Engineer: The target is a HAD family hydrolase, possibly one domain of it. Its sequence: MIIFDLDDTLFPRLPDNYTDEDLHILQLFPTARSLLEYPDNLKKVLVTKGDPEFQMAKINILNISHLFEAIFVCSADEEKKECFRSISENFPDDEIWVFGDRIDSEIRYGNELGLKTIHLRQGKYKHLKARNTVEIPAYEIIVFSDIWKVLGLQTL
The binder is a 65-residue minibinder. The starting sequence: MKIYFQGNQNAKENGEDSEEYGRKSADLLTELLKARSKEEVEKIIERFKKESPDFDDDSYEVYID

Structure prediction before any mutation:
């Protein structure tokens, strides 16, 4: 199972002053669609924090909603942490990956739960420094396409 | 089958502790992830509503394709 973050993980985060045009021309990072469409049996789950209408608008414009088994739009970090805990407890035989851009959020929560963490050092939070060991990802990548190597997959 | 789940907007606005909301929401989501049919999803939601009568029905949405 792979738990994906949304903003600055699958595509560049929109600025606070974004226009309707910025939203409608939104594009995934190179190879992200190919990864989401990759013909494997790995469950893909999207867990994102934000305004539900805004998050769903981005997901729908990118046409990626059908590539996830479930989408959880949470309003607080505690909801994201509880989501990871519940997945971990209810899927004990699954290898669970957490992929995101924030070392102080999904990476931390994944590490606290003993999940496999992949940090994409891109965008708004790329300059954050780990404050403690639970903020150190198991894997760190700078370019989205390096995730293929981390997952042991071959790009075609 | 696709499952959309969204958090409580009122808890977000108030900045108050949403631990109970978050825990119940996460557990409902993971039960729904195990479901294999529309009928099973409907039973899970019905049971959740019965067992959590104080949980505001307007605080989450579940969509089934």
């Amino acid at each position: 199972m792979i738990i994906f973050d949304l903003d600055d993980t699958l595509f560049p985060r929109l600025p606070d002053n974004y226009t309707d045009e910025d939203l409608h021309i939104l594009q995934l990072f190179p190879t992200a669609r190919s990864l989401l469409e990759y013909p494997d049996n790995l469950k893909k789950v999207l867990v994102t924090k934000g305004d539900p209408e805004f998050q769903m608008a981005k997901i729908n414009i990118l046409n990626i909603s059908h590539l996830f088994e479930a989408i959880f739009v949470c309003s607080a970090d505690e909801e994201k942490k509880e989501c990871f805990r519940s997945i971990s407890e209810n899927f004990p035989d699954d290898e669970i990956w957490v992929f995101g851009d924030r070392i102080d959020s999904e990476i931390r929560y994944g590490n606290e739960l003993g999940l496999k963490t992949i940090h994409l050092r891109q965008g708004k939070y790329k300059h954050l420094k780990a404050r403690n060991t639970v903020e150190i990802p198991a894997y760190e990548i700078i370019v989205f396409s390096d995730i293929w190597k981390v997952l042991g997959l071959q790009t075609l | 089958m696709k499952i959309y789940f969204q958090g409580n907007q009122n808890a977000k606005e108030n900045g108050e502790d949403s631990e109970e909301y978050g825990r119940k929401s996460a557990d409902l989501l993971t039960e729904l992830l195990k479901a294999r049919s529309k009928e099973e999803v409907e039973k899970i939601i019905e049971r959740f509503k019965k067992e959590s009568p104080d949980f505001d029905d307007d605080s989450y949405e579940v969509y089934i394709d």
Where does the one sit on the other?

Analyst: The binder uses its first strand and first helix. The strand, K2 to G7, runs along the target's strand at A70 to V73 and shares backbone hydrogen bonds with it. Beside it, K2, Y4 and Q6 reach the target's P52, M56, S65 and H66. The helix, Y21 to K34, lies over the target's E79, E82, C83, R85, S86 and N90, with L29 and L33 facing the oily F72, V45 and A70. Structures and binding changes alike come from a computer model's predictions, not from the lab.

Engineer: Start with L29F, in the middle of that helix. If I choose it, does the binder hold the target more firmly?

Analyst: Yes, far more firmly, by prediction, so this mutant becomes the current lead. L29 touches the target's F72. F29 still does, and also reaches V45, A70, I71 and C83. The likely reason is size: a large aromatic ring covers more of this oily patch than leucine can.

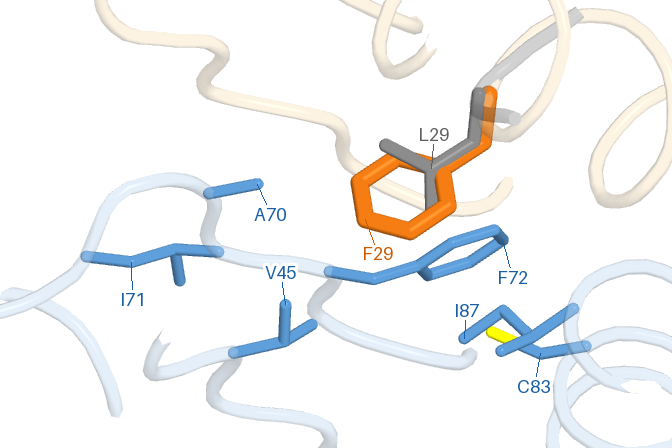
Close-up of L29F, with the old side chain in gray, the new one in orange and the target's residues, including V45, A70, I71, F72 and C83, in blue. These views use one predicted model apiece and draw its polar contacts as dashes; the text goes by what most predictions agree on, which may be fewer bonds.

Engineer: Next, M1A and Y4K together, at the start of the binder. What is the effect on affinity?

Analyst: No discernible effect is predicted, and the current lead stays. Residue 1 is only marginally near the target's E69 with either side chain. Y4 packs against M56, S65 and I71 and hydrogen-bonds to S65; K4 keeps only M56. Meanwhile the binder's K2 gains hydrogen bonds to the backbone of the target's H66 and F68, which may offset the loss.

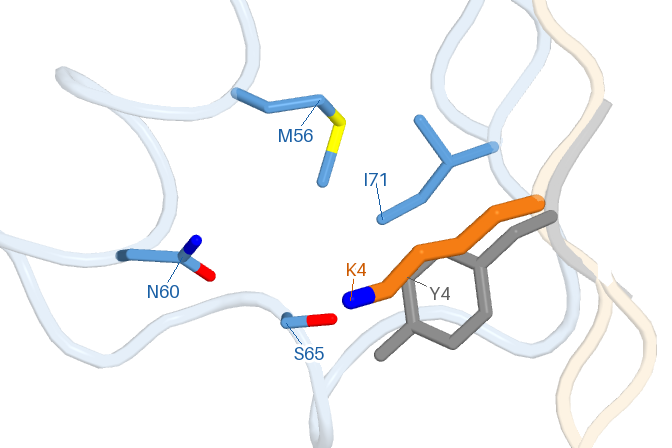
Close-up of Y4K, with the target's M56, N60, S65 and I71.

Engineer: F5A, in the middle of the binder's strand. Does ordering it give me a better binder than I have now?

Analyst: No, a worse binder is expected, and F5 stays. The backbone hydrogen bonds to the target's I71 and V73 survive, since they don't depend on the side chain, and A5 still touches F72. Alanine is much smaller, though, so it probably covers less of that ring. A new backbone hydrogen bond from the binder's N8 to the target's E79 does not make up for it.

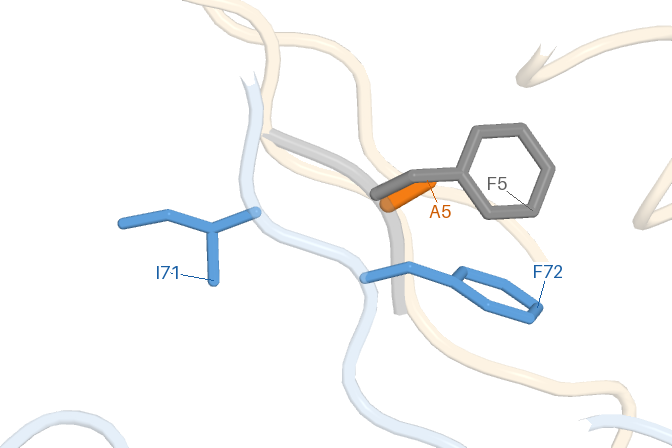
Close-up of F5A, with the target's I71 and F72.

Engineer: Then F5I, which keeps more bulk, along with R23G on the helix. Does this pair grip more firmly?

Analyst: No, far less firmly in the model, so neither mutation is kept. I5 retains the backbone bonds to I71 and V73 and the contact with F72. R23 rests against the target's E82, while G23 has no side chain and is merely close to E82 and R85. Losing a positive charge beside an acidic residue plausibly hurts, but the pair doesn't show how much each mutation contributes.

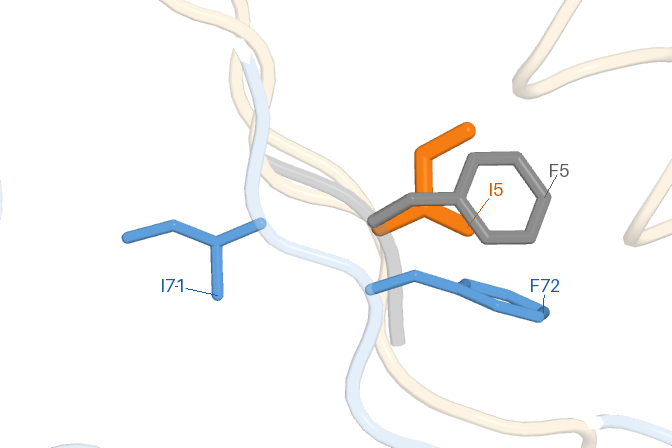
Close-up of F5I, with the target's I71 and F72.

Engineer: Back to the oily side of the helix, with F29Y and L33F. How does affinity change?

Analyst: It is predicted to decrease greatly, and the current lead is unchanged. F29 covers V45, A70, I71, F72 and C83, and L33 touches V45, E69 and F91. With both mutations the model no longer settles on a trustworthy placement, so there are no new contacts to read. Tyrosine does bring a polar hydroxyl into a mostly oily patch, which may contribute, but L33F could equally be at fault.

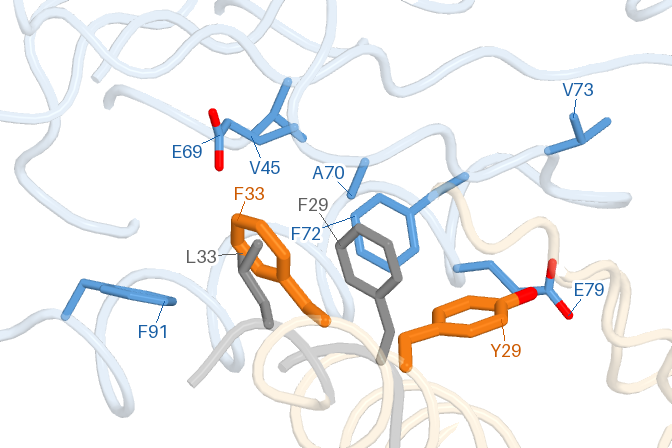
Close-up of F29Y and L33F, with the target's V45, E69, A70, F72, V73, E79 and F91.

Engineer: R23W on its own. Is that a better binder than the current lead?

Analyst: No, a worse one by prediction, so R23 stays. W23 still lies against the target's E82, as R23 does, but it carries no positive charge to answer the glutamate's negative one, and that is the likeliest cost. Elsewhere, the binder's K2 gains a hydrogen bond to the backbone of H66, while Y4 loses its contact with M56.

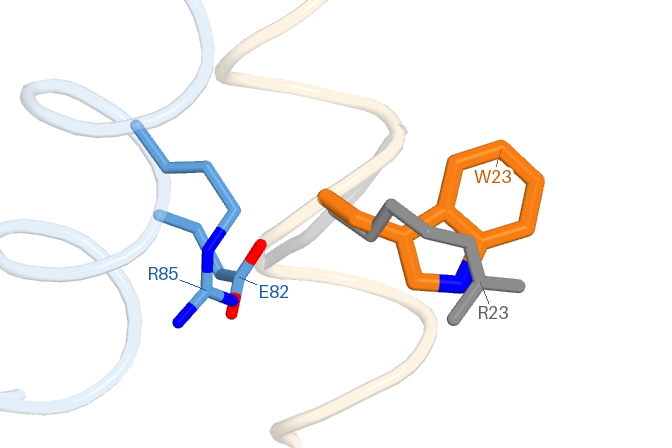
Close-up of R23W, with the target's E82 and R85.

Engineer: G7H at the end of the strand, with T30L on the helix. Does the binder hold on more firmly?

Analyst: No, far less firmly, the model suggests, and both mutations are dropped. G7 pairs with the target's V73 through its backbone alone. T30 hydrogen-bonds to S86 and packs against S86 and N90. The mutant has no reliable predicted placement, so its contacts can't be described. Histidine puts a large side chain where there was none, which may be part of the trouble; T30L's share is unknown.

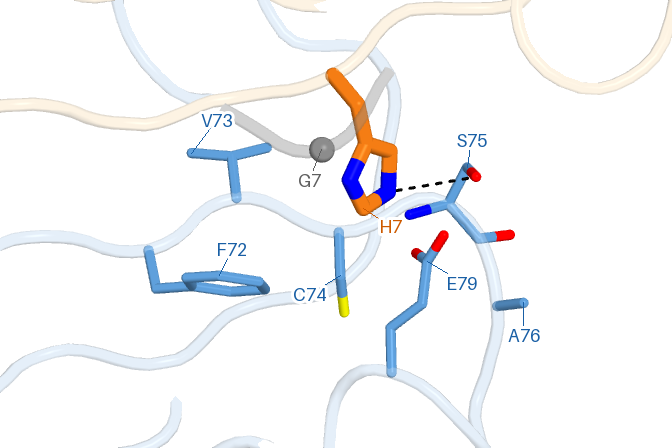
Close-up of G7H, with the target's F72, V73, C74, S75, A76 and E79.

Engineer: Three helix mutations at once: Y21M, A26Q and K34S. What happens to affinity?

Analyst: A large decrease is predicted, and the current lead stands. Y21 touches the target's E79, A26 sits against E82 and C83, and K34 packs on N90 and F91. Again the model can't place the mutant with confidence. Glutamine is bulkier than alanine in a close-packed spot, which is one possible cause, but nothing here separates the three.

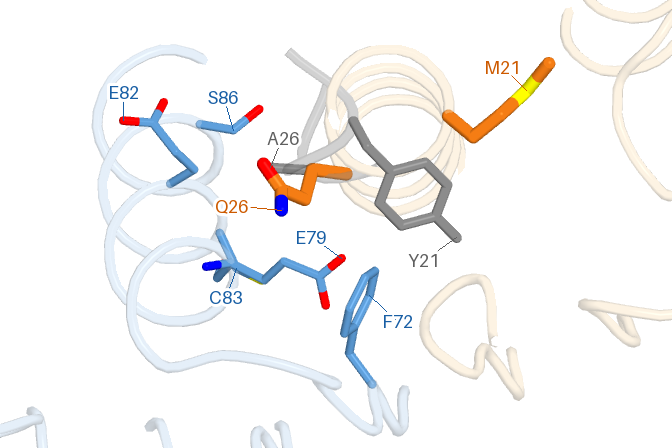
Close-up of Y21M and A26Q, with the target's F72, E79, E82, C83 and S86.

Engineer: D27Q, a single mutation that removes a charge. Would I get a better binder by ordering it?

Analyst: No, a worse one is expected, so D27 remains. D27 forms a salt bridge with the target's R85 and a hydrogen bond to S86. Q27 is neutral, so the salt bridge goes, and it is left only loosely near S86. The binder's L33 also loses its contact with E69. Losing the charge pairing is the simplest explanation.

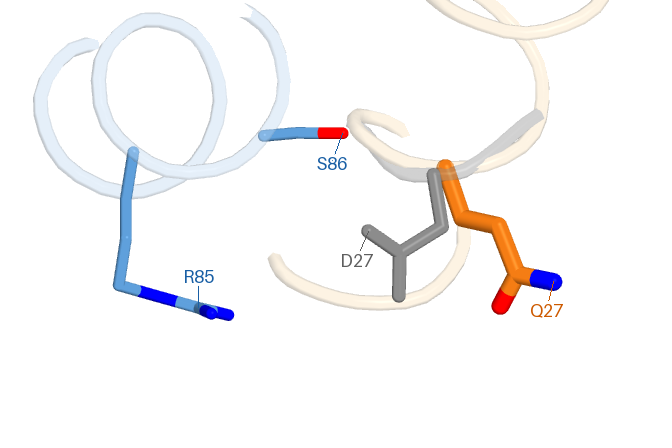
Close-up of D27Q, with the target's R85 and S86.

Engineer: S25Y, D27V and L33I together. Is the grip any firmer?

Analyst: No, it is predicted to be far weaker, and none of the three is kept. S25 hydrogen-bonds to the target's E79, D27 has its salt bridge with R85 and its bond to S86, and L33 packs on V45, E69 and F91. The mutant gets no dependable placement. Valine can't form a salt bridge, so D27V is a reasonable suspect, though the other two mutations aren't cleared.

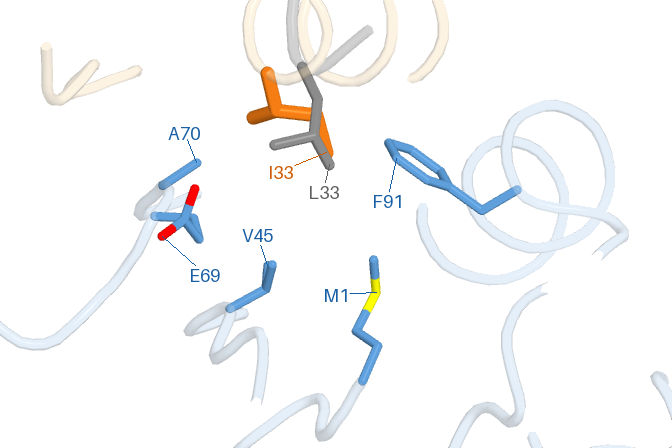
Close-up of L33I, with the target's M1, V45, E69, A70 and F91.

Engineer: T30A with K34H, near the end of the helix. What is the effect on affinity?

Analyst: Affinity is predicted to decrease, so the current lead carries on. A30 loses the hydrogen bond to the target's S86 but still packs against S86 and N90, and adds I87. H34 keeps N90 and F91 and gains a hydrogen bond to the backbone of N90. The binder's L33 trades E69 for I87. With gains and losses this mixed, the contacts don't clearly explain the result.

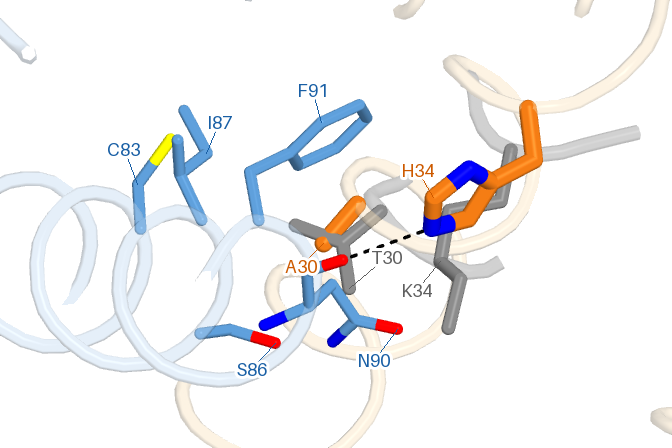
Close-up of T30A and K34H, with the target's C83, S86, I87, N90 and F91.

Engineer: Position 7 again, now G7S alone. Is this mutant better than what I have?

Analyst: Yes, a far better binder by prediction, and it becomes the current lead. S7 keeps the backbone pairing with the target's V73, and its side chain adds hydrogen bonds to S75 and E79. Contacts between the binder's I3 and A70, and between K34 and N90, disappear. A small polar side chain probably suits this spot because polar partners are within reach.

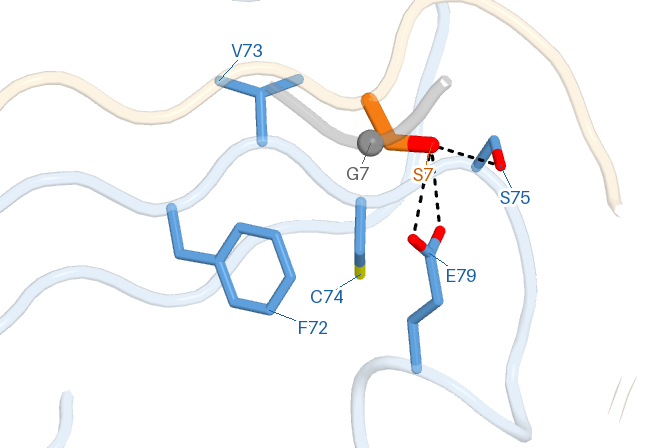
Close-up of G7S, with the target's F72, V73, C74, S75 and E79.

Engineer: A26I, adding oily bulk to the helix. Does that tighten the hold?

Analyst: No, the hold is expected to be weaker, and A26 stays. I26 gains contacts, adding the target's F72 and E79 to E82 and C83. Yet the binder's S7 loses its hydrogen bond to S75, Y21 loses E79 and Y4 loses V73, while S7 and S25 now touch F72 and K34 regains N90. The larger side chain may be disturbing its neighbours, so more contact at one position isn't a gain overall.

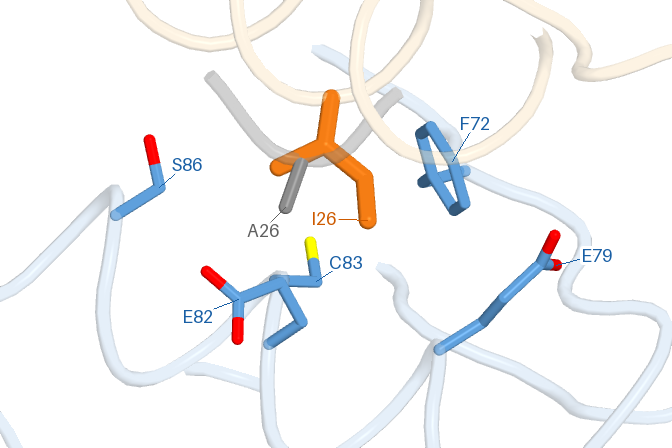
Close-up of A26I, with the target's F72, E79, E82, C83 and S86.

Engineer: Q6F on the strand and T30V on the helix. How does affinity respond?

Analyst: It is predicted to increase, and the pair joins the current lead. Q6 touches only the target's P52; F6 reaches P52, M56 and V73, a good match of oily with oily. V30 gives up T30's hydrogen bond to S86 and its contact with F91, but keeps S86 and N90 and adds I87. The binder's K2 also gains a hydrogen bond to the backbone of S65. The prediction doesn't divide the credit between the two mutations.

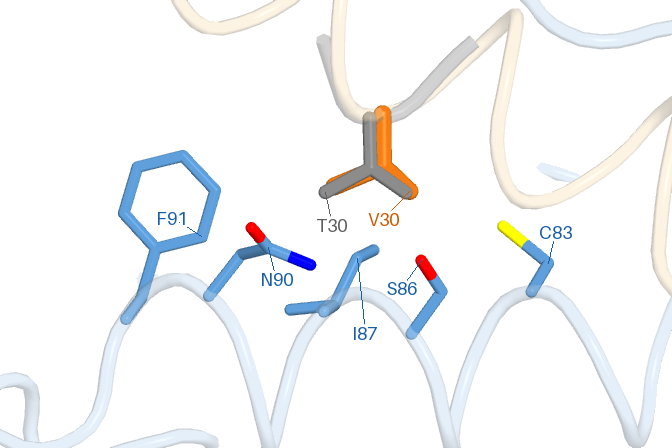
Close-up of T30V, with the target's C83, S86, I87, N90 and F91.

Engineer: K2R, D17S and Y21F together. Better than the current lead?

Analyst: Yes, a better binder is predicted, and all three are carried forward. K2 hydrogen-bonds to the backbone of the target's S65; R2 gives that up but spreads over S65, H66 and F68. Residue 17 has no steady contact before or after, and F21 touches E79 just as Y21 does. The binder's Y4 gains a hydrogen bond to S65, and S7 gains one to the backbone of S75. Arginine's longer reach may help, but no single mutation can be credited.

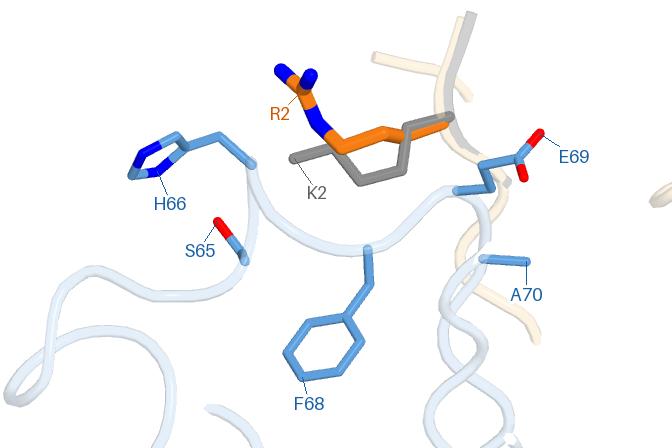
Close-up of K2R, with the target's S65, H66, F68, E69 and A70.

Engineer: I3W, R23D and A26V. Does this trio bind more firmly?

Analyst: No, far less firmly, according to the prediction, so the trio is rejected. I3 shares backbone hydrogen bonds with the target's E69 and I71; W3 loses them and only hovers near that strand. D23 puts a negative charge close to the negative E82, where R23 has a positive one. V26 adds F72 to its contacts, but S7 loses its hydrogen bonds to S75. The lost strand pairing and the repulsion at E82 both plausibly hurt, in unknown proportion.

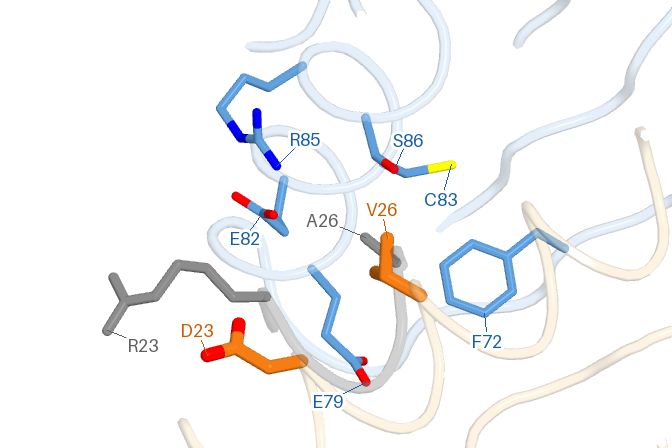
Close-up of R23D and A26V, with the target's F72, E79, E82, C83, R85 and S86.

Engineer: K12R, in the loop before the helix. Any effect on affinity?

Analyst: No discernible effect is predicted, so K12 stays. Neither side chain has a steady contact with the target, and both are positively charged. The binder's S18 picks up a hydrogen bond to E78, without visible benefit.

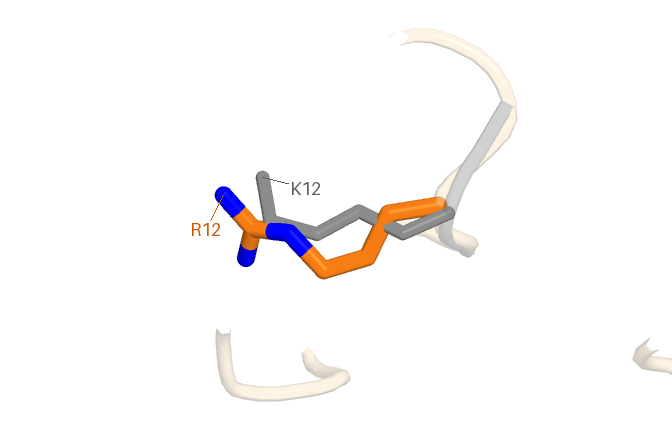
Close-up of K12R, where no target residue is close enough to be drawn.

Engineer: Q9A, K50R and D57E. Is the result a better binder?

Analyst: No, an equivalent one, as far as the model can tell, and the current lead is kept. A9 loses the packing of Q9's side chain on the target's S75 and A76, but the backbone hydrogen bond to S75 remains. Positions 50 and 57 have no steady contact, and both mutations preserve charge.

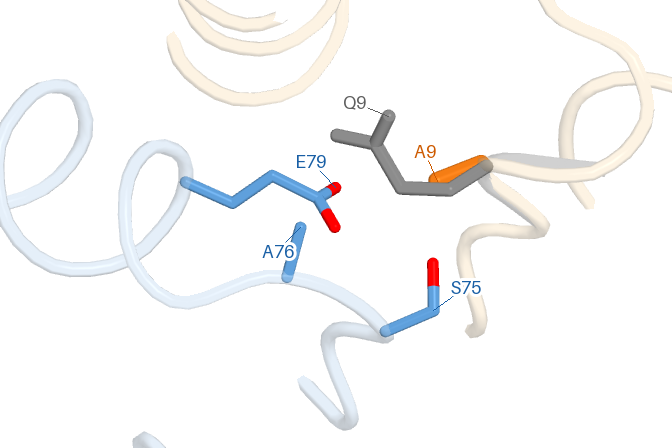
Close-up of Q9A, with the target's S75, A76 and E79.

Engineer: Which design comes out on top, then?

Analyst: The one carrying K2R, Q6F, G7S, D17S, Y21F, L29F and T30V. It is predicted to bind far better than the start, with a confidently modelled interface. Its sequence: MRIYFFSNQNAKENGESSEEFGRKSADLFVELLKARSKEEVEKIIERFKKESPDFDDDSYEVYID

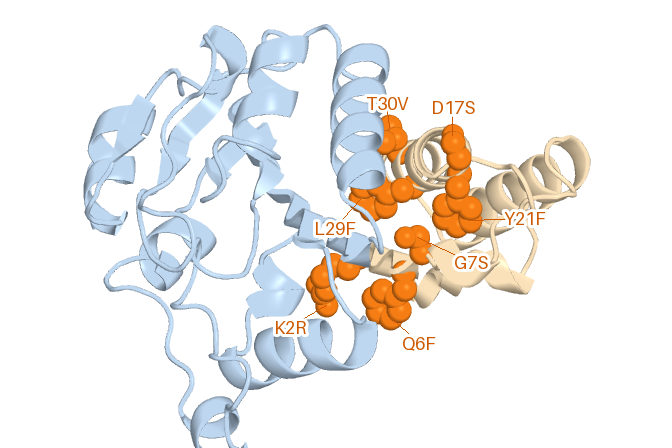
The whole final complex, with the target in pale blue, the binder in pale orange and the side chains that differ from the start as orange spheres.

Engineer: So what does this target want from a binder?

Analyst: The predictions favor a strand that pairs with the target's E69 to V73, and a helix that combines an oily face with well-placed charges. On the strand, position 5 favors phenylalanine over F72; alanine is worse, and isoleucine fails in company with R23G. Position 7 wants something small and polar, and serine is the clearest gain there. Phenylalanine at 6 and arginine at 2 look favorable, but each is tested only alongside other mutations.

On the helix, position 29 wants a large, oily ring against V45, A70, F72 and C83. Position 26 should stay small, since isoleucine costs binding despite extra contacts. Position 27 needs its negative charge for R85, and position 23 its positive one beside E82. Valine at 30 is part of a winning pair, while alanine and leucine appear only in losing combinations, so that preference is tentative. So is keeping L33 and K34, whose replacements are never tested alone.

Avoid swapping charge for neutral bulk at 23, removing it at 27, or crowding position 26. Expect little from conservative changes at positions that don't touch the target, such as 12.